The target is a DUF3224 domain-containing protein from Pseudomonas.

Target sequence: MRNQKNANGEFSGTISKNDAPTDFVGESFYLYYDDRELEIYAGDKVSENRWSSITLTLTPNIVAGKHVLDNFSSFRSAMVVPAEPDSLQNYEGTLDITPDHTNRHYKGKLSLTAKSNGSDTYKIDATFDLQEST

Starting minibinder sequence: DLMIMQFQIYDKKGPRLQLRVRYPRGDDDAEATAKKAVKKLAKKLGAKDAKLKVDKDYGKVTITFTPKSLDNLPPPLMPAEDVLDADDDD

This is the structural model for those sequences.
């Protein structure tokens, strides 16, 4: 059975474009899980008409510890929408996570790099502590 | 309840919106409801060059399009029912 829930907590850090940091402070959170994947979403309203976001796709049975981003690992993919208009790709990095799959409570530390089509380099560093809403 | 997630993305053509609804795999009624919701919201946002995709293996409906404007976009996470039940009074 699939479960889609809003979540509460924190997801915050920085998204740095070419070493120029911008704060990421999540205010909208979403957890999705089924027998195929676990997805963690955080959205940060940057302005009246713009949202930044971080989305992590994990295996549903991810164990505690540090995971390297890899299509075949428990940290399968990431998608980052930065505050400025840009399209990020070529993600590399790690996720250190403490999952409580019984209570749907997820704590972690994310460290990513990515590239844009315009030759910009991005570094994403964030921590999170999210609890599924009841 | 089905939730619509919104992503602002950029490609070589400029700003695009992507609306995605996850639905229980094999639930054809939920899939149809998800399709209706993303299409209706995309139309309200003035969608051009819209591309609808259904991934039945993961239970995802996605529509990607060029919006008429980036002004007054909805929240990045909203119930599909709010879109489907909305009257055309605006």
């Amino acid at each position: 059975m699939r479960n889609q829930k809003n979540a509460n907590g924190e997801f915050s850090g920085t998204i740095s474009k070419n070493d120029a940091p911008t704060d990421f402070v999540g205010e909208s959170f979403y957890l999705y899980y089924d027998d195929r994947e676990l997805e963690i979403y955080a959205g940060d309203k940057v302005s009246e008409n713009r949202w930044s976001s971080i989305t992590l796709t994990l295996t549903p049975n991810i164990v505690a510890g540090k995971h390297v981003l890899d299509n075949f690992s428990s940290f399968r993919s990431a998608m980052v929408v930065p505050a400025e208009p840009d399209s990020l790709q070529n993600y590399e990095g790690t996720l250190d996570i403490t999952p409580d799959h019984t209570n749907r409570h997820y704590k972690g530390k994310l460290s990513l790099t990515a590239k844009s089509n315009g030759s910009d380099t991005y570094k994403i560093d964030a921590t999170f502590d999210l609890q599924e809403s009841t | 309840d089905l939730m619509i997630m919104q992503f602002q993305i950029y490609d070589k053509k400029g700003p695009r919106l992507q609306l995605r609804v996850r639905y229980p795999r094999g639930d054809d009624d939920a899939e149809a409801t998800a399709k209706k919701a993303v299409k209706k919201l995309a139309k309200k946002l003035g969608a051009k060059d819209a591309k609808l995709k259904v991934d039945k293996d993961y239970g995802k409906v996605t529509i990607t399009f060029t919006p008429k404007s980036l002004d007054n976009l909805p929240p990045p996470l909203m119930p599909a029912e709010d879109v489907l039940d909305a009257d055309d009074d605006d």

All structures here are computer models, and every effect on binding is predicted from them rather than measured.

## Variant 1: position 10

The binder swap p.Tyr10Met leaves predicted binding about the same. Tyr10, in the binder's first strand, rests against target Pro85 and Asp86, while its backbone hydrogen-bonds to Ser87. Methionine keeps these contacts and also leans on Ser87, suggesting that a flexible side chain can stand in for the ring at this stage. The starting design remains the parent, the best design so far and the basis for the next variant.

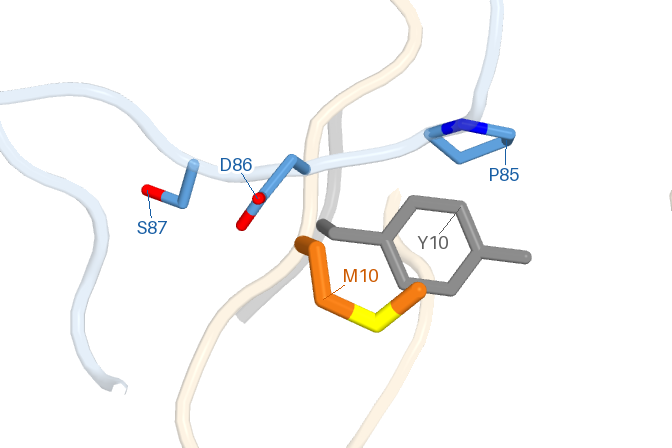
The p.Tyr10Met swap, with the old side chain in gray, the new one in orange, and target Pro85, Asp86 and Ser87 in blue. Throughout, dashed lines are the polar contacts of just the one model drawn; the description keeps to bonds found in a majority of the models.

## Variant 2: positions 5 and 15

The pair p.Met5Gln/p.Pro15Ala is predicted to improve binding. In the first strand, Met5 lies against target Tyr30 and Tyr41. Glutamine is similar in length but has a polar tip, and it contacts target Gln4 and Tyr30 while hydrogen-bonding to Tyr30 and Glu39. Further along, binder Gln8 gains a hydrogen bond to the backbone of target Trp51, and binder Tyr10 gains one to target Arg50.

Position 15, in the second strand, makes no lasting target contact either way. Gln5 is thus the likelier contributor, though the swaps are not tested separately. Both enter the parent.

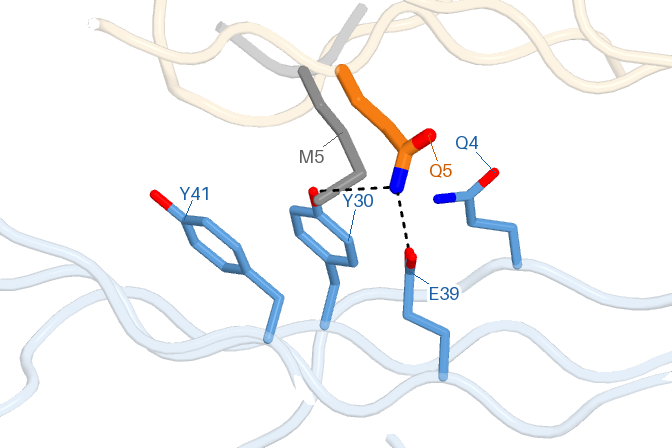
The p.Met5Gln swap among target Gln4, Tyr30, Glu39 and Tyr41.

## Variant 3: positions 8 and 10

With p.Gln8Val/p.Tyr10Leu comes a large predicted loss. Binder Gln8 hydrogen-bonds to target Arg50 and the backbone of Asn49 and Trp51, which valine's hydrocarbon side chain cannot do. Leu10 stays with target Ser87 but gives up the tyrosine's bond to Arg50 and its packing against Pro85 and Asp86. The binder shifts, plausibly because this end of its first strand loses polar anchors.

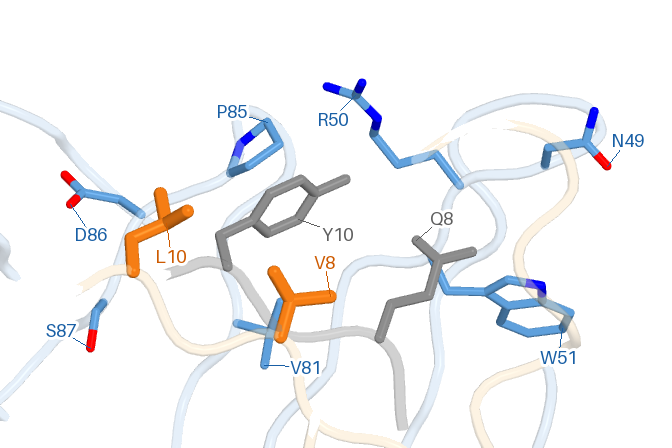
The p.Gln8Val/p.Tyr10Leu swaps near target Asn49, Arg50, Trp51 and Pro85 to Ser87.

## Variant 4: positions 2 and 70

The swaps p.Leu2Met/p.Leu70Met are predicted to impair binding. Both lie in binder loops. Position 2 only grazes the target before and after, whereas Leu70 sits against target Asn49, a contact that Met70 hardly maintains. The binder moves, and its Gln5 loses the hydrogen bond to target Tyr30. Branched leucine may hold the loop better than flexible methionine.

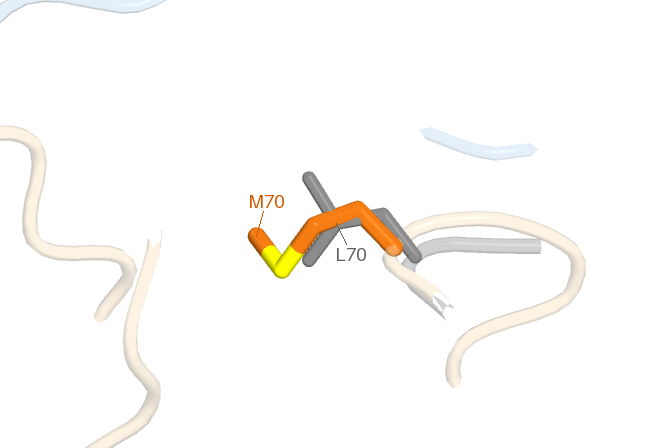
The p.Leu70Met swap, with the old binder overlaid on the new pose and no target residue near enough to draw.

## Variant 5: positions 2 and 22

For p.Leu2Val/p.Arg22Leu, the predicted loss is large. Arg22, in the second strand, lies against target Tyr32, forms salt bridges with Glu37 and Glu39, and makes a backbone hydrogen bond to Arg2. Leucine retains only the Tyr32 contact, and the bridge from binder Lys60 to target Glu37 also disappears. Val2 loses just a faint touch on target Arg2, so the missing positive charge is the more likely cause.

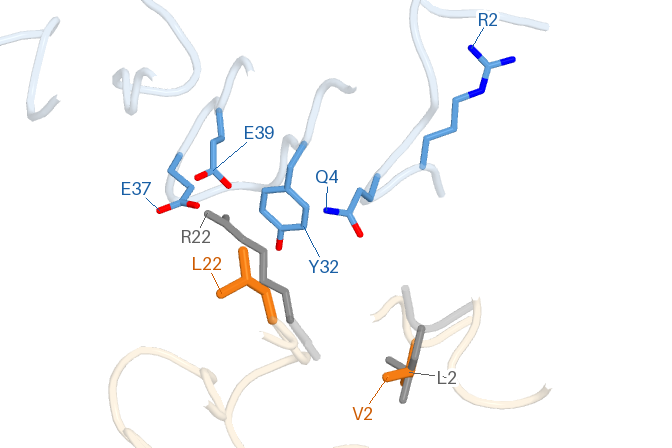
The p.Leu2Val/p.Arg22Leu swaps with target Arg2, Gln4, Tyr32, Glu37 and Glu39.

## Variant 6: positions 76 and 78

Combining p.Pro76His/p.Met78Ile gives a predicted loss. Loop residue Pro76 nestles against target Tyr41 and Trp51. Histidine keeps both, reaches Gly43 and hydrogen-bonds to Ser28, while binder position 78, in the fifth strand, has no stable target contact. However, binder Gln5 loses its contact with target Gln4 and its bond to Tyr30, so the local additions may come at the first strand's expense.

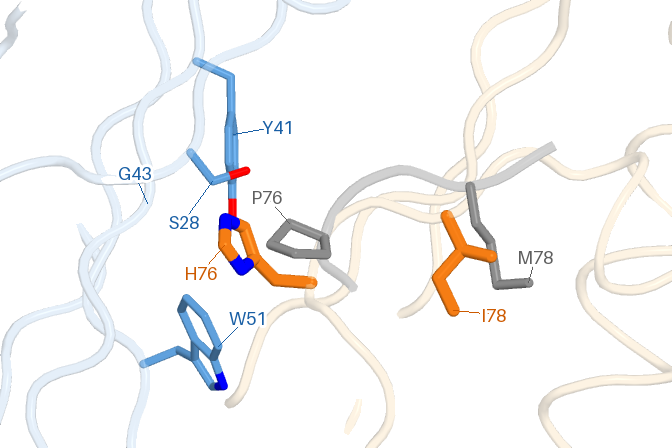
The p.Pro76His/p.Met78Ile swaps with target Ser28, Tyr41, Gly43 and Trp51.

## Variant 7: positions 7 and 9

The first-strand pair p.Phe7Leu/p.Ile9Leu yields a predicted gain. Phe7 contacts target Tyr41 and Met79, and the smaller leucine keeps only Met79. Leu9 brushes target Met79 and Val81, where Ile9 has no consistent contact. Elsewhere, binder Leu77 gains target Asn6, and binder Tyr10 loses its backbone bond to target Ser87. The leucines may fit this hydrophobic patch more comfortably, but the contacts offer no clear explanation. Both are carried forward.

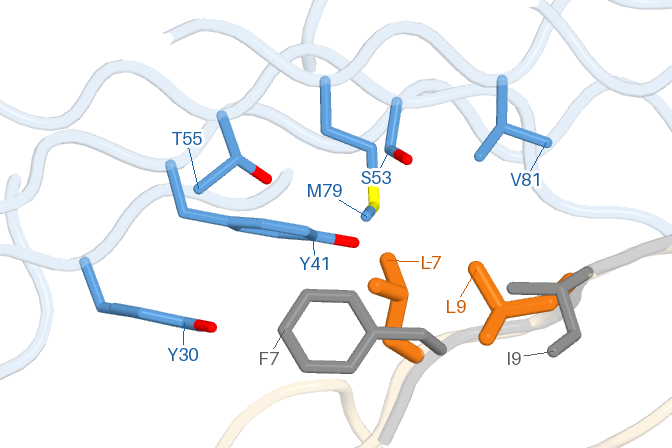
The p.Phe7Leu/p.Ile9Leu swaps with target residues including Tyr41, Met79 and Val81.

## Variant 8: positions 57 and 76

After p.Asp57Glu/p.Pro76Ile, predicted binding is essentially unchanged. Loop residue Asp57 makes a backbone hydrogen bond to target Arg36, and the longer glutamate forms a salt bridge instead. Ile76 covers the same target residues as proline: Ser28, Tyr41 and Trp51. These look like even trades, and the parent stays as it is.

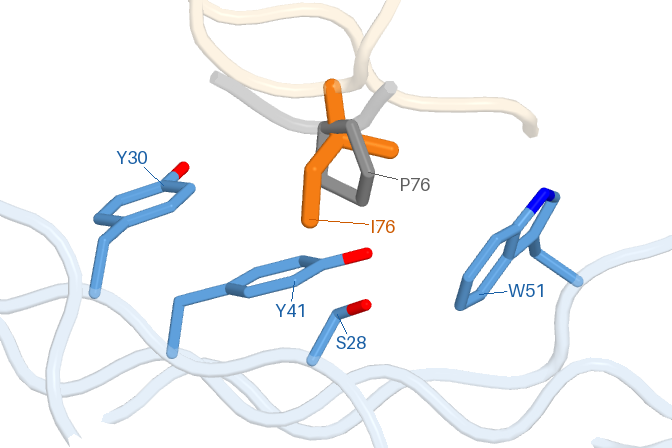
The p.Pro76Ile swap beside target Ser28, Tyr30, Tyr41 and Trp51.

## Variant 9: positions 60 and 77

The swaps p.Lys60Gln/p.Leu77Pro are predicted to impair binding severely. In the parent, Lys60 of the fourth strand pairs with target Glu37, and Leu77 of the fifth fits against target Gln4, Lys5, Asn6 and Tyr30. The variant cannot be placed reliably on the target, so its contacts are unknown. Glutamine removes a charge and proline tends to disrupt strands, and either could be responsible.

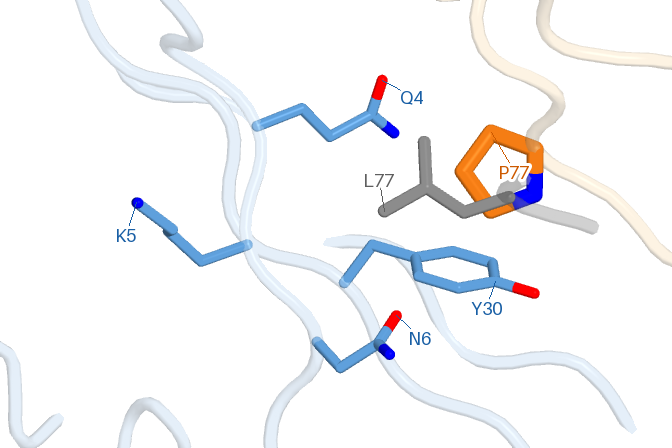
The p.Leu77Pro swap with target Gln4, Lys5, Asn6 and Tyr30.

## Variant 10: position 58

On its own, p.Tyr58Arg produces a large predicted loss. Tyr58, in a binder loop, lies against target Arg36, while the new arginine finds no lasting partner on the target. An aromatic ring offers a good surface for an arginine side chain, and the swap probably replaces that fit with repulsion between like charges.

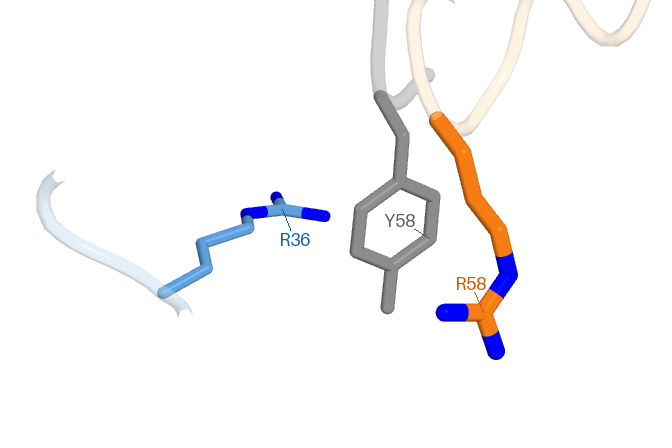
The p.Tyr58Arg swap beside target Arg36.

## Variant 11: positions 20 and 73

The pair p.Arg20Trp/p.Leu73Glu brings a steep predicted loss. Arg20, in the second strand, forms a salt bridge with target Glu39, while loop residue Leu73 makes no regular target contact. No dependable binding position emerges for the variant. Bulky, neutral tryptophan cannot keep the bridge, though a new charge at position 73 might also disturb the binder's loop.

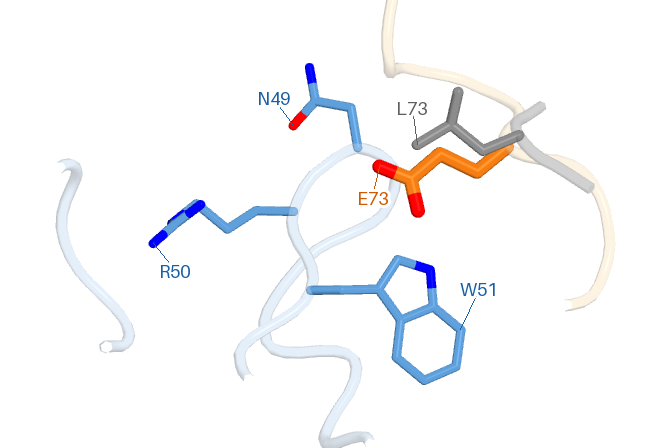
The p.Leu73Glu swap, with the variant overlaid on the parent's pose near target Asn49, Arg50 and Trp51.

## Variant 12: positions 23 and 76

Together, p.Tyr23Trp/p.Pro76Ile are predicted to impair binding greatly. Tyr23, in the second strand, only skims target Arg2, whereas Trp23 makes a backbone hydrogen bond to target Tyr32. Ile76 keeps proline's partners and adds target Gly43. The binder repositions, however, and its Gln5 and Gln8 lose their bonds to target Glu39 and Trp51, respectively. Since Ile76 is tolerated in variant 8, suspicion falls mainly on the larger ring at position 23.

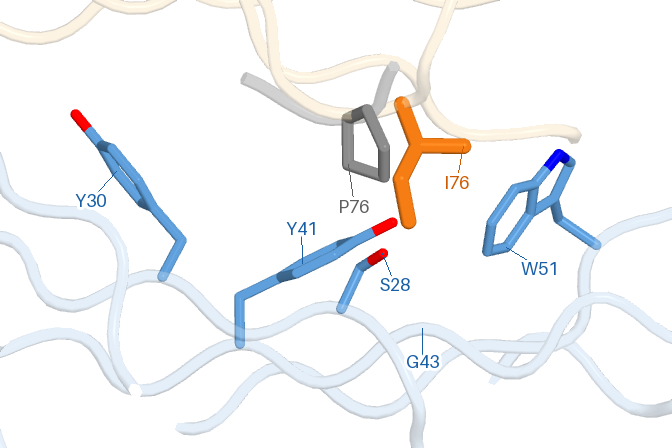
The p.Pro76Ile swap among target Ser28, Tyr30, Tyr41, Gly43 and Trp51.

## Variant 13: positions 24 and 71

The loop swaps p.Pro24Lys/p.Asp71Gln lead to a large predicted loss. Pro24 rests on target Arg2, but lysine leaves it and merely brushes Tyr32. Gln71 turns a marginal contact with target Asn49 into a hydrogen bond. Even so, the binder shifts and its Gln5 no longer hydrogen-bonds to target Tyr30. Proline's rigidity may help set the parent's alignment.

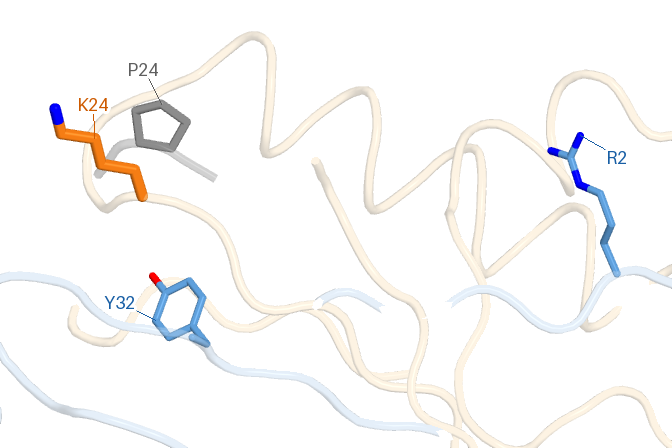
The p.Pro24Lys swap with target Arg2 and Tyr32.

## Variant 14: position 22

The single swap p.Arg22Ser is predicted to impair binding sharply. The modelled complex becomes too uncertain to read contacts from. Serine is short and uncharged, so it presumably replaces neither arginine's packing against target Tyr32 nor its salt bridges to Glu37 and Glu39. This isolates the importance of binder Arg22, which variant 5 only suggests.

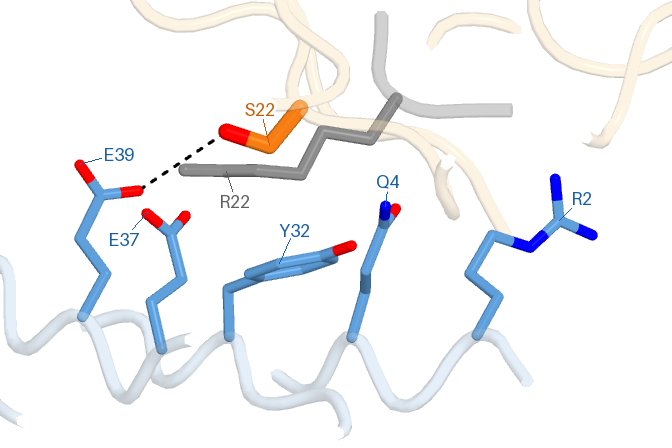
The p.Arg22Ser swap with target Arg2, Gln4, Tyr32, Glu37 and Glu39.

## Variant 15: position 3

With p.Met3Gln comes a predicted gain. Both side chains, early in the first strand, lie against target Gln4, and further along binder Leu9 now settles onto target Met79. An amide may suit the polar neighbour better than methionine does, but no new hydrogen bond appears, so the contacts explain the result only partly. Gln3 joins the parent.

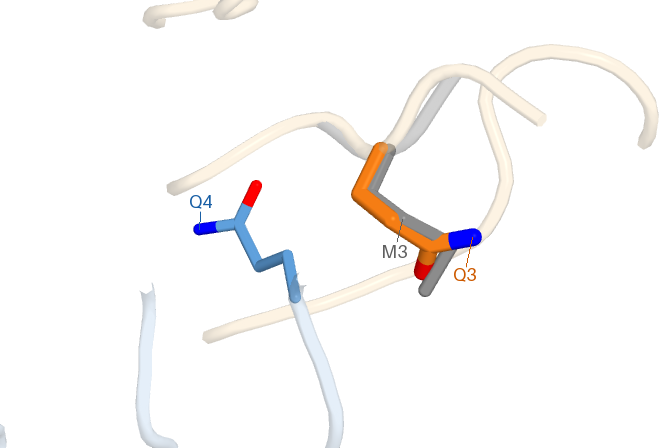
The p.Met3Gln swap beside target Gln4.

## Variant 16: positions 25 and 77

For p.Arg25Lys/p.Leu77Thr, the prediction is a large loss. Loop residue Arg25 forms a salt bridge with target Asp35 and lies against Arg36 despite their like charges. Lysine keeps the charge but lacks arginine's flat tip, and threonine offers less hydrophobic surface than Leu77 to target Tyr30 and its neighbours. The variant has no trustworthy placement, and the two effects cannot be separated.

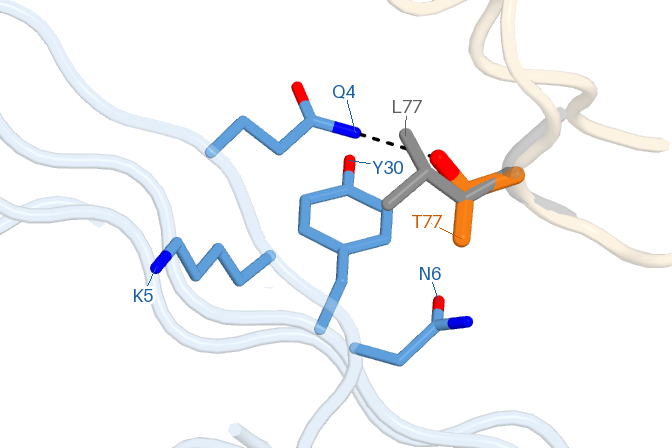
The p.Leu77Thr swap with target Gln4, Lys5, Asn6 and Tyr30.

## Variant 17: positions 23 and 70

The combination p.Tyr23Glu/p.Leu70Ala is predicted to impair binding heavily. Its position on the target is unresolved. Alanine probably shortens the reach toward target Asn49, but Tyr23 has only a glancing contact with target Arg2 to lose. These modest contacts hardly account for the result, and the larger side chains may also support the binder's own fold.

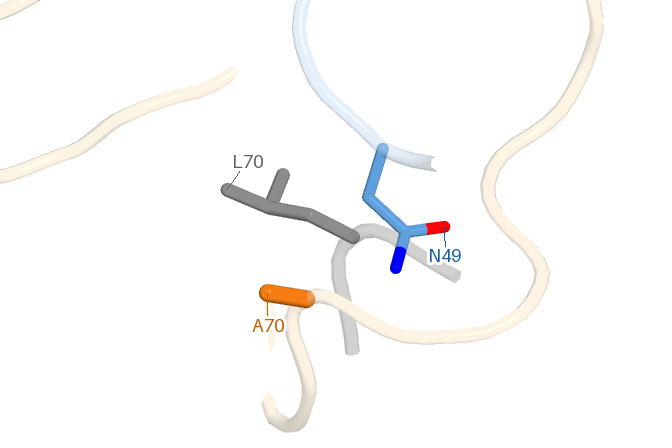
The p.Leu70Ala swap near target Asn49.

## Variant 18: positions 22 and 25

Introducing p.Arg22Glu/p.Arg25Gln causes a large predicted loss. No convincing arrangement of the complex remains. In the parent, these arginines pair with target Asp35, Glu37 and Glu39. Reversing one charge and removing the other likely turns attraction to this acidic patch into repulsion.

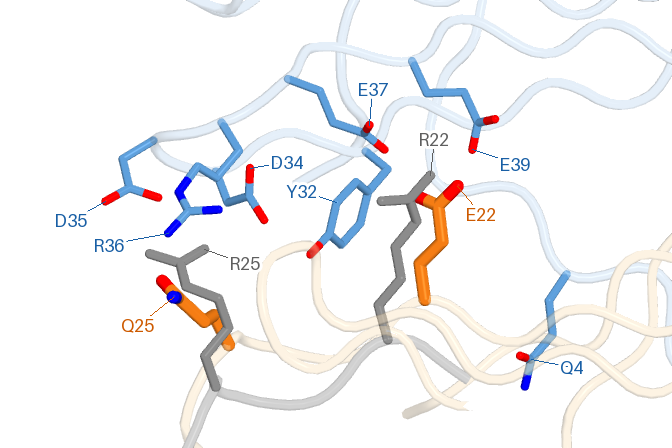
The p.Arg22Glu/p.Arg25Gln swaps with target residues including Tyr32, Asp35, Arg36, Glu37 and Glu39.

## Variant 19: positions 10 and 23

The swaps p.Tyr10Phe/p.Tyr23Lys result in a major predicted loss. Lacking the hydroxyl, Phe10 loses the hydrogen bond to target Arg50, although it contacts Arg50, Pro85 and Asp86 and bonds to Ser87 through its backbone. Lys23 scarcely reaches target Tyr32. The binder is displaced, and its Gln5 loses the bond to target Glu39. Position 10 accepts methionine in an earlier parent, while every variant that changes Tyr23 fares badly, which points toward position 23 without proving it.

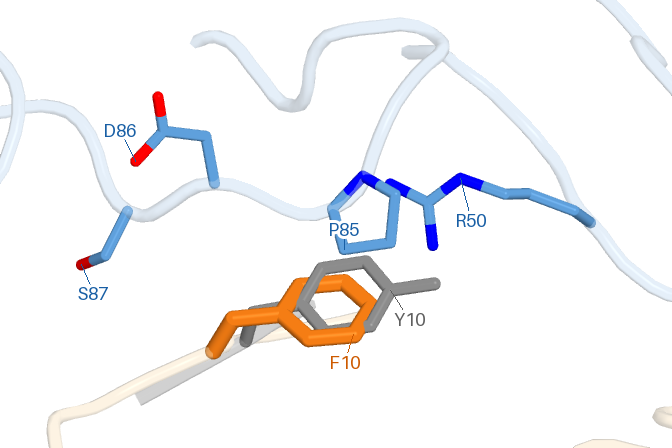
The p.Tyr10Phe swap with target Arg50, Pro85, Asp86 and Ser87.

## The resulting design

The best design is variant 15, which carries p.Met3Gln/p.Met5Gln/p.Phe7Leu/p.Ile9Leu/p.Pro15Ala. It shows a large predicted gain over the start, and its interface is modelled with confidence.

Final sequence: DLQIQQLQLYDKKGARLQLRVRYPRGDDDAEATAKKAVKKLAKKLGAKDAKLKVDKDYGKVTITFTPKSLDNLPPPLMPAEDVLDADDDD

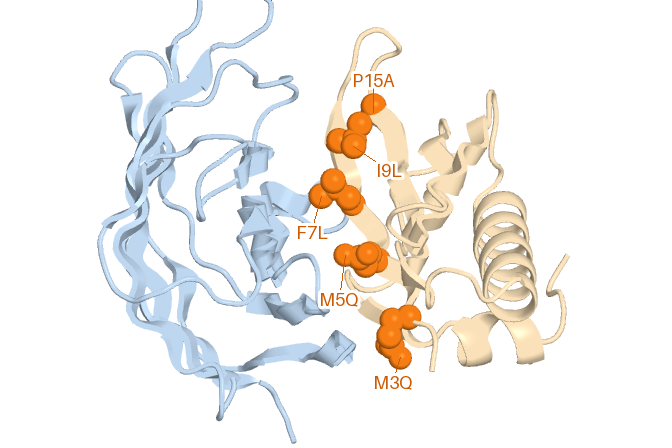
The whole final complex, with the target in pale blue, the binder in pale orange, and side chains that differ from the start as orange spheres.

## What this target wants from a binder

The predictions favor a first strand that matches the target's alternating polar and hydrophobic patches. That means glutamines at binder positions 3 and 5 facing target Gln4, with Gln5 also hydrogen-bonding to Tyr30 and Glu39, and leucines at 7 and 9 against target Met79. Binder Gln8 and Tyr10 supply hydrogen bonds to the target's Asn49 to Trp51 segment.

They also favor positive charge opposite target Asp35, Glu37 and Glu39. The evidence is clearest for binder Arg22, while Arg20, Arg25 and Lys60 are tested only in paired swaps. Target Arg36 is better met by tyrosine than arginine at binder position 58. Nonpolar side chains complete the interface: binder Leu77 against target Tyr30, Leu70 beside target Asn49, and proline or isoleucine at 76 against target Tyr41 and Trp51.

The predictions argue against removing those positive charges, and suggest caution in replacing binder Leu77, Tyr23 or Pro24, even where direct contact is light. They also disfavor new local contacts that come at the cost of binder Gln5's hydrogen bonds, whose disappearance repeatedly accompanies a predicted loss.